How does a small helical protein grip a surface where broad aromatic rings lie beside charged loops? It has to cover the rings while leaving the polar groups with partners or water. That is the problem posed by this site on a DUF1801 domain-containing protein from Bacillales.

Target sequence: MDKATGAATGEPGAVERLIESRPAAIREILVQLRLVALDSLPSAQEFAYHNAINYKLPEPPGTWICYLAAQRNYVNVGFYFGTQLSDPHKRLEGTGKRMRHVKVRTAEEAGAKELADLLREAWSRCLPES

Starting minibinder: MSGYRRILAVLGREDPEQLARNIARLVHDLAEENGKSPEEVLSLIRAFRSNPEITAGELLEAIEQ

Backbone model:
């Protein structure tokens, strides 16, 4: 990561390789989630890190927003500052001081509006003051 | 200033020497913030660094528990 930049960026192709290494059902979910993230997290940097696809703001401040982590039968969409999210549809799970996650079991669920809204809210709350 | 934000910044760099130089202070800050001993936090970080299958999210969750 630091080999190429001072930011949290991965090797070219690392995200794609991580996705392609997954079973087909999980790949379908990840592909859809990446499309939703591209739309919901403007200007965020996507990078592979420790078996997950991560999203962070550019430096400064470089705040980490969320991650996509494949599990056996679903993908976790994790929010590093998830306790700040309003979550009106009660999709968030977890008991940590800051982190929450949503379990996504199908590509259809990945495309759901409430998930896109959580991503947009997470992105918005991580922005520096404007 | 919180250890949570600082560990994320340190993890994002992934330079092993820079991570090692930052760890002592970070470990103490994280331990204090989460009611753990520095030894517990260091053990979790070491396990994370030795196993690329453990995600950053999983590490942070373990520290918070």
């Amino acid at each position: 990561m630091d080999k190429a930049t001072g930011a949290a960026t991965g090797e070219p192709g690392a995200v794609e390789r991580l996705i392609e290494s997954r079973p087909a059902a999980i790949r379908e979910i990840l592909v859809q989630l990446r499309l939703v993230a591209l739309d919901s997290l403007p200007s965020a940097q996507e990078f592979a890190y420790h078996n997950a696809i991560n999203y962070k703001l550019p430096e400064p401040p470089g705040t980490w927003i969320c991650y996509l982590a494949a599990q056996r039968n679903y993908v976790n969409v994790g929010f590093y500052f998830g306790t700040q999210l309003s979550d009106p549809h009660k999709r968030l799970e977890g008991t940590g001081k800051r982190m929450r996650h949503v379990k996504v079991r199908t590509a259809e669920e990945a495309g759901a509006k409430e998930l896109a809204d959580l991503l947009r809210e997470a992105w918005s709350r991580c922005l520096p003051e404007s | 200033m919180s250890g949570y934000r600082r560990i994320l910044a340190v993890l994002g760099r992934e330079d092993p020497e820079q991570l090692a130089r930052n760890i002592a202070r970070l470990v103490h800050d994280l331990a204090e913030e989460n009611g753990k001993s520095p030894e517990e936090v260091l053990s979790l970080i070491r396990a994370f660094r030795s196993n690329p299958e453990i995600t950053a999210g999983e590490l942070l969750e373990a520290i918070e528990q």

At the outset, binder Y4 and L8 in helix 1 lie against target Y80 and F81. Binder F48 and A56 meet target Y49, and binder E64 in helix 4 reaches the target loop holding K97 and R98. Every structure and effect on binding here is a computed best guess, not a measurement. Each variant is built on, and compared with, the best design so far, called the incumbent.

Is the R13E+N34F+P52G+I54L variant predicted to be a stronger binder?

Result: No, it is predicted to be weaker. In the incumbent, binder P52 and I54 sit in a loop beside target H50, with I54 making a backbone hydrogen bond to it, while R13 and N34 only graze the target. The variant cannot be placed reliably. Glycine may loosen the loop, but no single mutation can be blamed.

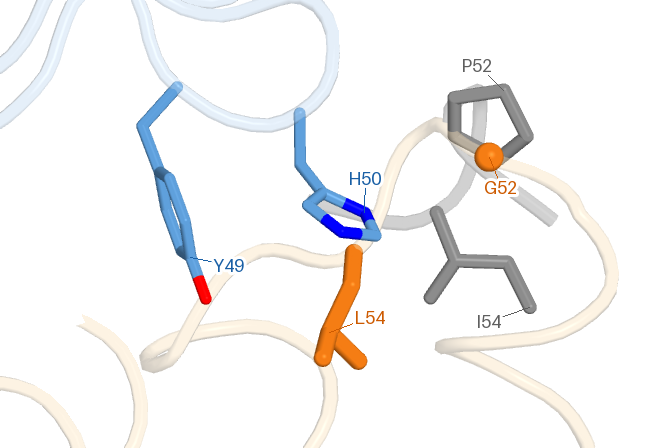
P52G+I54L overlaid on the earlier pose near target Y49 and H50, with old side chains gray, new ones orange and target residues blue. Dashes in these pictures mark polar contacts in a single prediction; some don't hold up in repeat predictions, and the text doesn't count them.

Should Y4R+R13E+L19H+S50A bind less or more avidly than the incumbent?

Result: Less avidly, by prediction. Binder Y4 hydrogen-bonds to the backbone of target Y80 and nestles among Y80, F81, R98 and M99; the other mutated positions contribute little contact. The new pose is uncertain, but arginine plausibly sacrifices ring packing and brings positive charge near target R98.

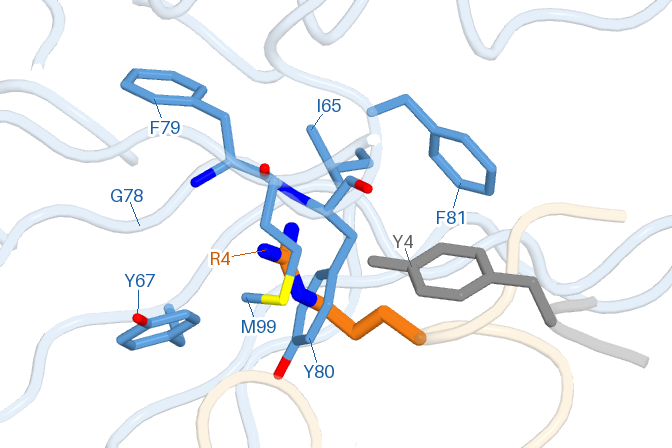
Y4R overlaid on the earlier pose, with target residues including Y80, F81 and M99.

Is the R49Y variant predicted to bind more strongly?

Result: Yes, it appears stronger and becomes the incumbent. Binder R49 in helix 3 has no lasting contact, whereas tyrosine brushes target Y49 and H50. A ring may suit these aromatic neighbors better than a charge, though so light a touch explains little.

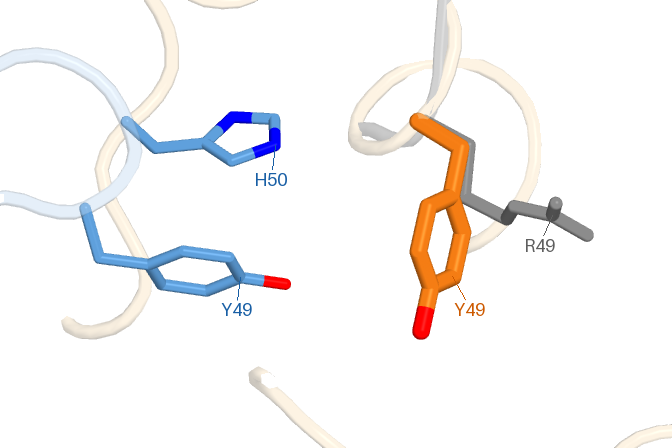
R49Y beside target Y49 and H50.

Suppose someone swaps in R13G+F48H+Y49F+A56E. Would that be an upgrade for binding?

Result: No, a large predicted downgrade, with no dependable pose. Binder F48 in helix 3 and A56 in helix 4 both rest on target Y49 in the incumbent. A more polar ring and a carboxylate probably suit that patch poorly, although the accompanying mutations could also matter.

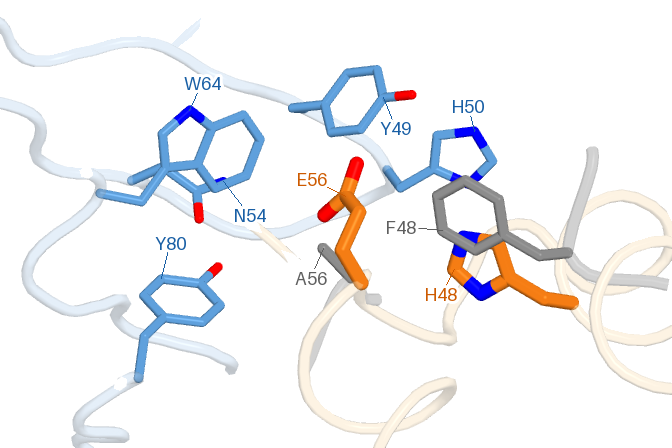
A56E+F48H overlaid on the earlier pose, with target residues including Y49, H50 and W64.

Is Y4V+E33Y+E53Q+E61D expected to make a stronger binder?

Result: No, a far weaker one is expected. Binder Y4 loses the ring that meets target Y80 and F81. Binder E33 and E53, which hydrogen-bond to target K97 and N51 respectively, also change, as does the peripheral E61. Without a trustworthy pose, the damage cannot be traced.

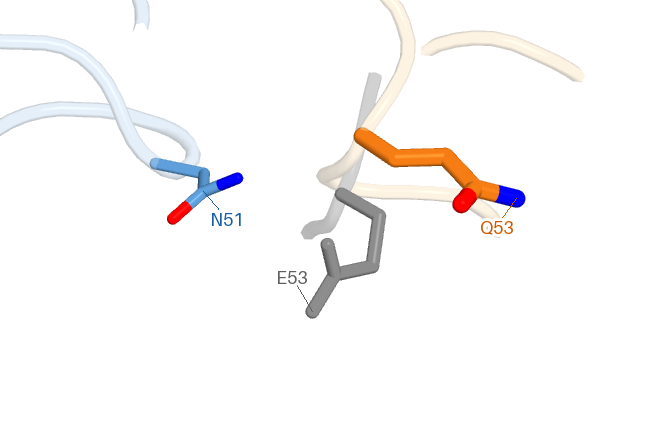
E53Q overlaid on the earlier pose beside target N51.

Would L60W bind less or more avidly than the incumbent?

Result: Less avidly, in the prediction. Binder L60 in helix 4 leans on target Y80, and the tryptophan variant finds no convincing placement. The likely reading is that this space fits leucine but not a bulky, rigid indole.

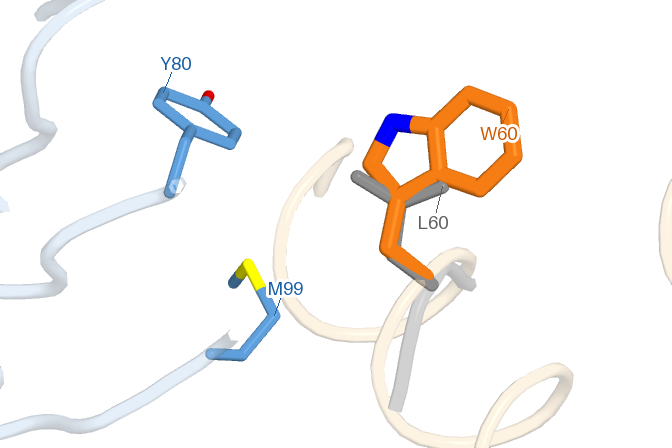
L60W with target Y80 and M99.

Is the A56P variant predicted to bind more strongly?

Result: No, it appears comparable, so alanine stays. Binder A56 touches target Y49, and proline extends that contact to H50 and W64, while binder T55 picks up target N51. However, binder L11 leaves target Y49, and binder E64 loses its salt bridge with target R98. The gains and losses seem to cancel.

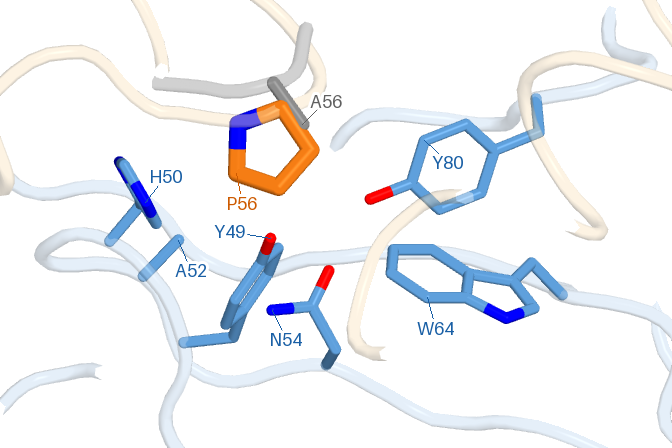
A56P among target residues including Y49, H50 and W64.

Suppose R13K+I23F goes in. Would binding get an upgrade?

Result: No, the prediction is more of a wash, and neither mutation is kept. Binder K13 in helix 1 just reaches target A7, and position 23 in helix 2 makes no steady contact as either residue. The interface seems hardly to notice.

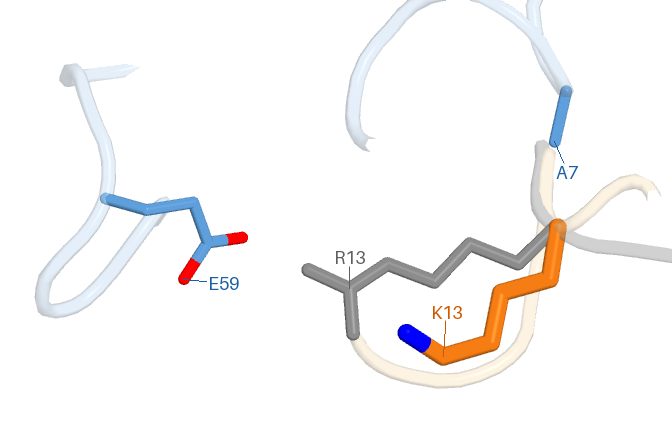
R13K with target A7 and E59.

Is the E53D+E64K variant a stronger binder in the model?

Result: No, it is modelled as far weaker, and its pose is unresolved. Binder E64 forms a salt bridge with target R98 and hydrogen-bonds to the backbone of K97 and R98. Lysine cannot accept those bonds and would probably be repelled. Shortening binder E53 may also cost its hydrogen bond to target N51.

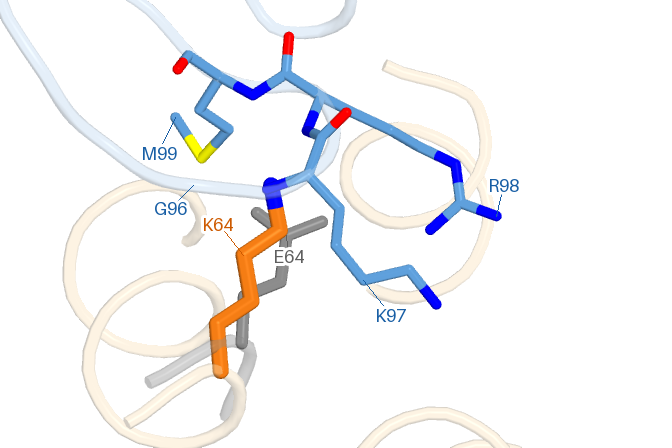
E64K overlaid on the earlier pose beside target G96, K97, R98 and M99.

Does P16D+N22S come out binding less or more avidly than the incumbent?

Result: Far more avidly, by prediction, and both mutations carry forward. Neither position holds a contact beforehand. Now binder D16, in a loop, skims target T9, and binder S22 in helix 2 hydrogen-bonds to target W64. The pose shifts: binder L19 settles against target F47, Y49 and W64, while binder Y4 leaves target Y80 and F81. Seating helix 2 on the aromatic patch probably drives the gain, though the two mutations' shares are unknown.

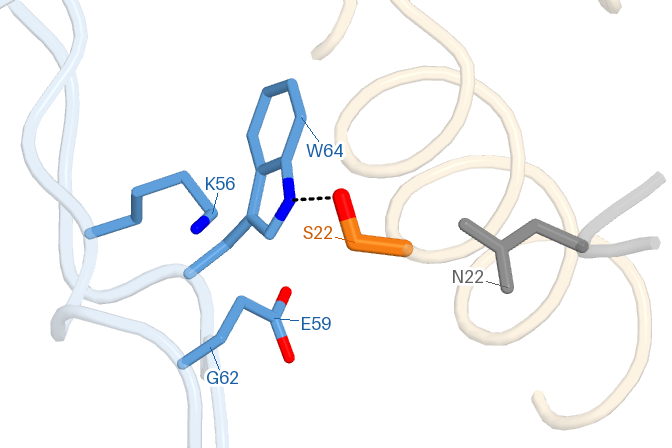
N22S near target K56, E59, G62 and W64, with the old binder overlaid on the new pose.

Is I23F+Y49F predicted to bind more strongly?

Result: No, it appears to bind far more weakly. Since the shift, binder I23 lies against target Y49 and W64, and here F23 loses that contact. Binder position 49 sheds its hydroxyl but still touches the target lightly. Lost packing may explain the drop, but either mutation could cause it.

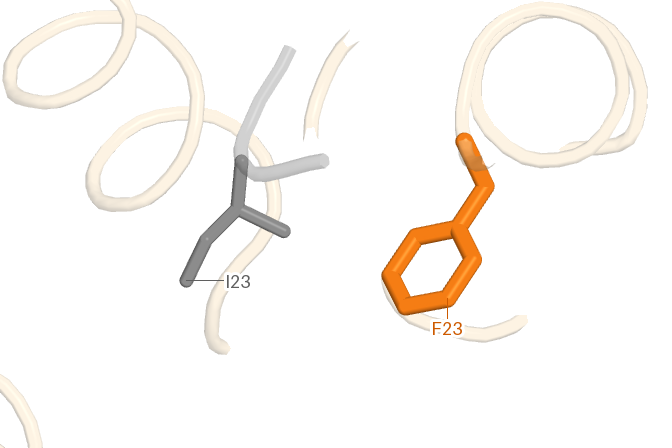
I23F with the old binder overlaid on the new pose and no target residue near enough to draw.

Suppose A56P goes into the current incumbent. Would that be an upgrade?

Result: No, a large computed downgrade. Proline reaches beyond target Y49 to H50, W64 and Y80, but the binder moves. Its Y4 returns to target Y80 and F81, and its L19 leaves target F47, Y49 and W64. Proline seems compatible with the earlier seating but not the newer one, which would explain why it costs something only now.

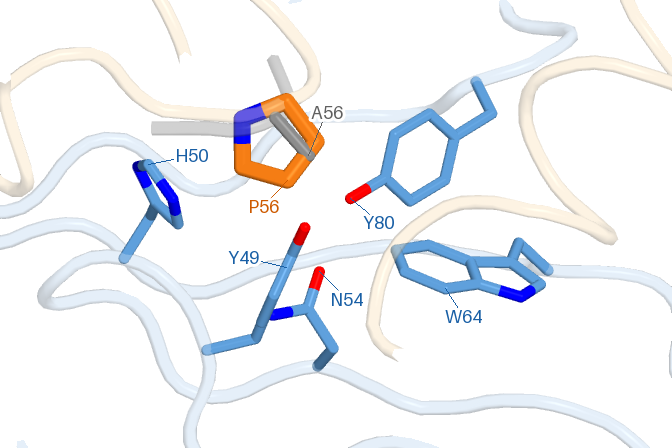
A56P with target Y49, H50, N54, W64 and Y80.

Is the S2T variant expected to be a stronger binder?

Result: No, it is expected to be weaker. Binder position 2 lies in the loop at the start of the chain and engages the target with neither side chain, so the contacts offer no explanation.

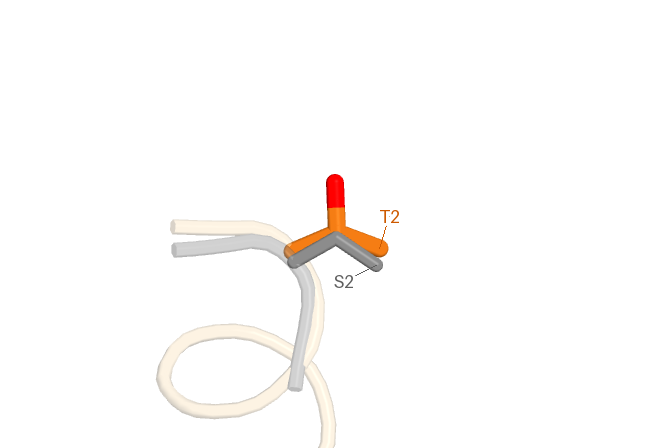
S2T, with no target residue near enough to draw.

Should N34S bind less or more avidly than the incumbent?

Result: Far less avidly, according to the prediction. Binder N34 in helix 2 grazes target K97, and serine gives up that touch. The pose also shifts, pulling binder L19 off target F47, Y49 and W64. That distant loss probably matters more than the local one.

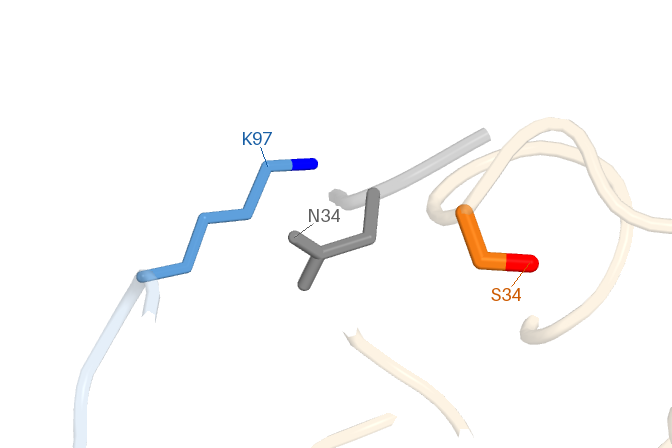
N34S beside target K97.

Is I23W+E33Q+T55N+G57T predicted to bind more strongly?

Result: No, it appears far weaker, and it docks differently. Binder position 23 moves from target Y49 and W64 to H50. Binder position 33 abandons target K97 and the R98 salt bridge for W64 and F81. Binder N55 hydrogen-bonds to target Q71, and binder T57 to target Y67 and N76, but these new bonds apparently do not repay the lost arrangement.

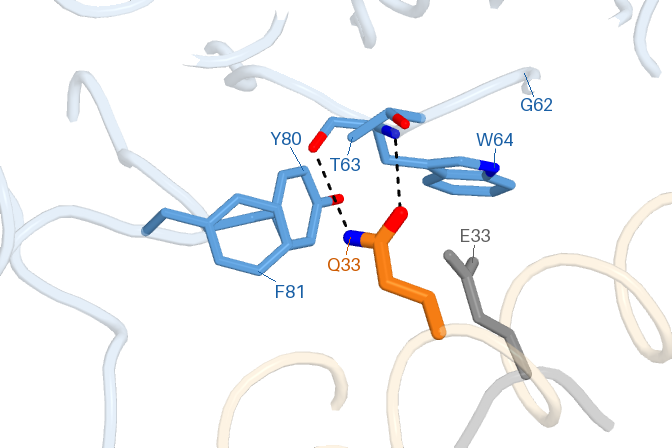
E33Q near target residues including W64, Y80 and F81, with the old binder overlaid on the new pose.

Suppose someone swaps in R13K+E14Q+I23F+N34S. Would that upgrade binding?

Result: Yes, a predicted upgrade, and it becomes the incumbent. Binder F23 keeps isoleucine's contact with target Y49 and W64, S34 rests more fully on target K97, and K13 and Q14 stay off the interface. Binder D15 and Y49 gain hydrogen bonds to target Y49, while binder E33 and N51 lose backbone bonds to target K97 and H50 respectively. N34S alone and I23F with Y49F both fare badly, so the benefit seems to depend on the combination.

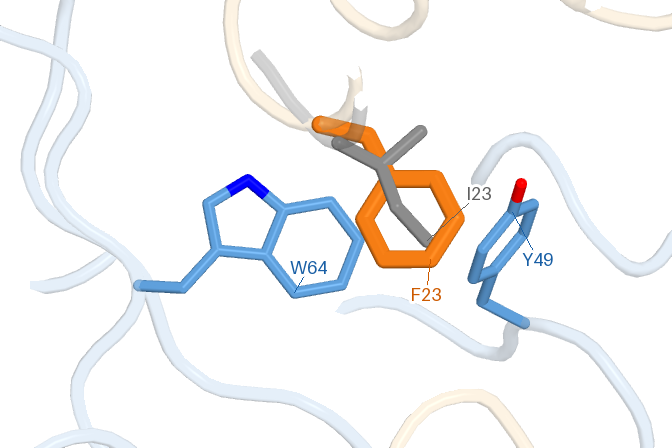
I23F with target Y49 and W64.

Is R25D+A56P modelled as a stronger binder?

Result: No, it is modelled as far weaker, and the incumbent stays. Binder R25 in helix 2 forms a salt bridge with target E59 and hydrogen-bonds to the backbone of target P61; the short, negative aspartate does neither. Proline again adds contact with target H50 and W64, while binder L19 loses target T9 and K56, and binder Y49 loses target H50. Charge reversal is a plausible cause, but proline may be enough by itself.

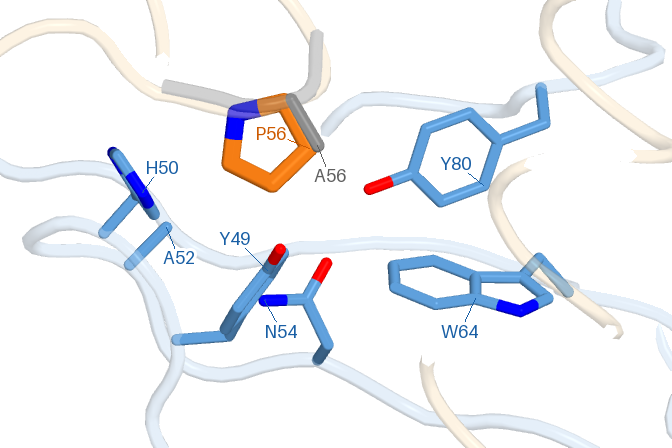
A56P among target residues including Y49, H50, W64 and Y80.

The best design overall carries R13K+E14Q+P16D+N22S+I23F+N34S+R49Y. It is predicted to bind far better than the start, with a confidently modelled interface.

Final sequence: MSGYRRILAVLGKQDDEQLARSFARLVHDLAEESGKSPEEVLSLIRAFYSNPEITAGELLEAIEQ

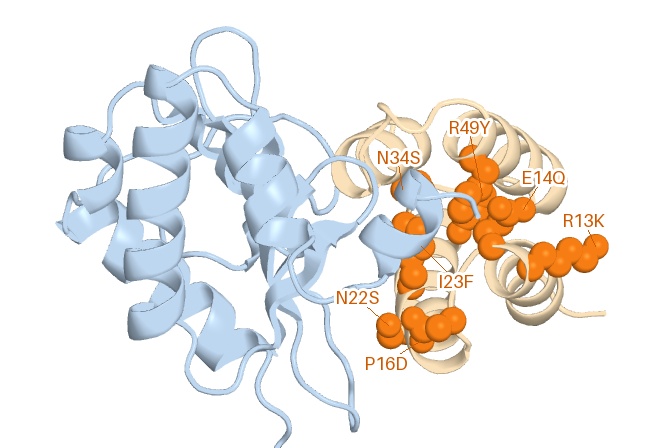
The whole final complex, with the target pale blue, the binder pale orange and side chains that differ from the start as orange spheres.

What, then, does this target want from a binder? The predictions favor helix 2 laid across its aromatic patch. Hydrophobic binder L19, F23 and L26 together cover target F47, Y49, W64, Y80 and F81, while small, polar S22 hydrogen-bonds to target W64. Around target Y49, they favor aromatic binder F48 and Y49, a compact A56 and a hydrogen bond from D15. Against target Y80, binder position 60 does better as leucine than as tryptophan.

At the edges, the favored design matches charges: binder R25 pairs with target E59, binder E33 pairs with target R98, and binder E64 hydrogen-bonds to the backbone of target K97, R98 and M99.

The predictions argue against proline at binder position 56 in this pose, and against changes that lift binder L19 off the rings. Reversing the charge at binder 25 or 64, or putting polar residues at 48 and 56, also looks unfavorable, though that evidence comes only from combined mutations. Extra contacts at one position can cost better ones elsewhere, so each mutation needs judging again whenever the pose or its neighbors change.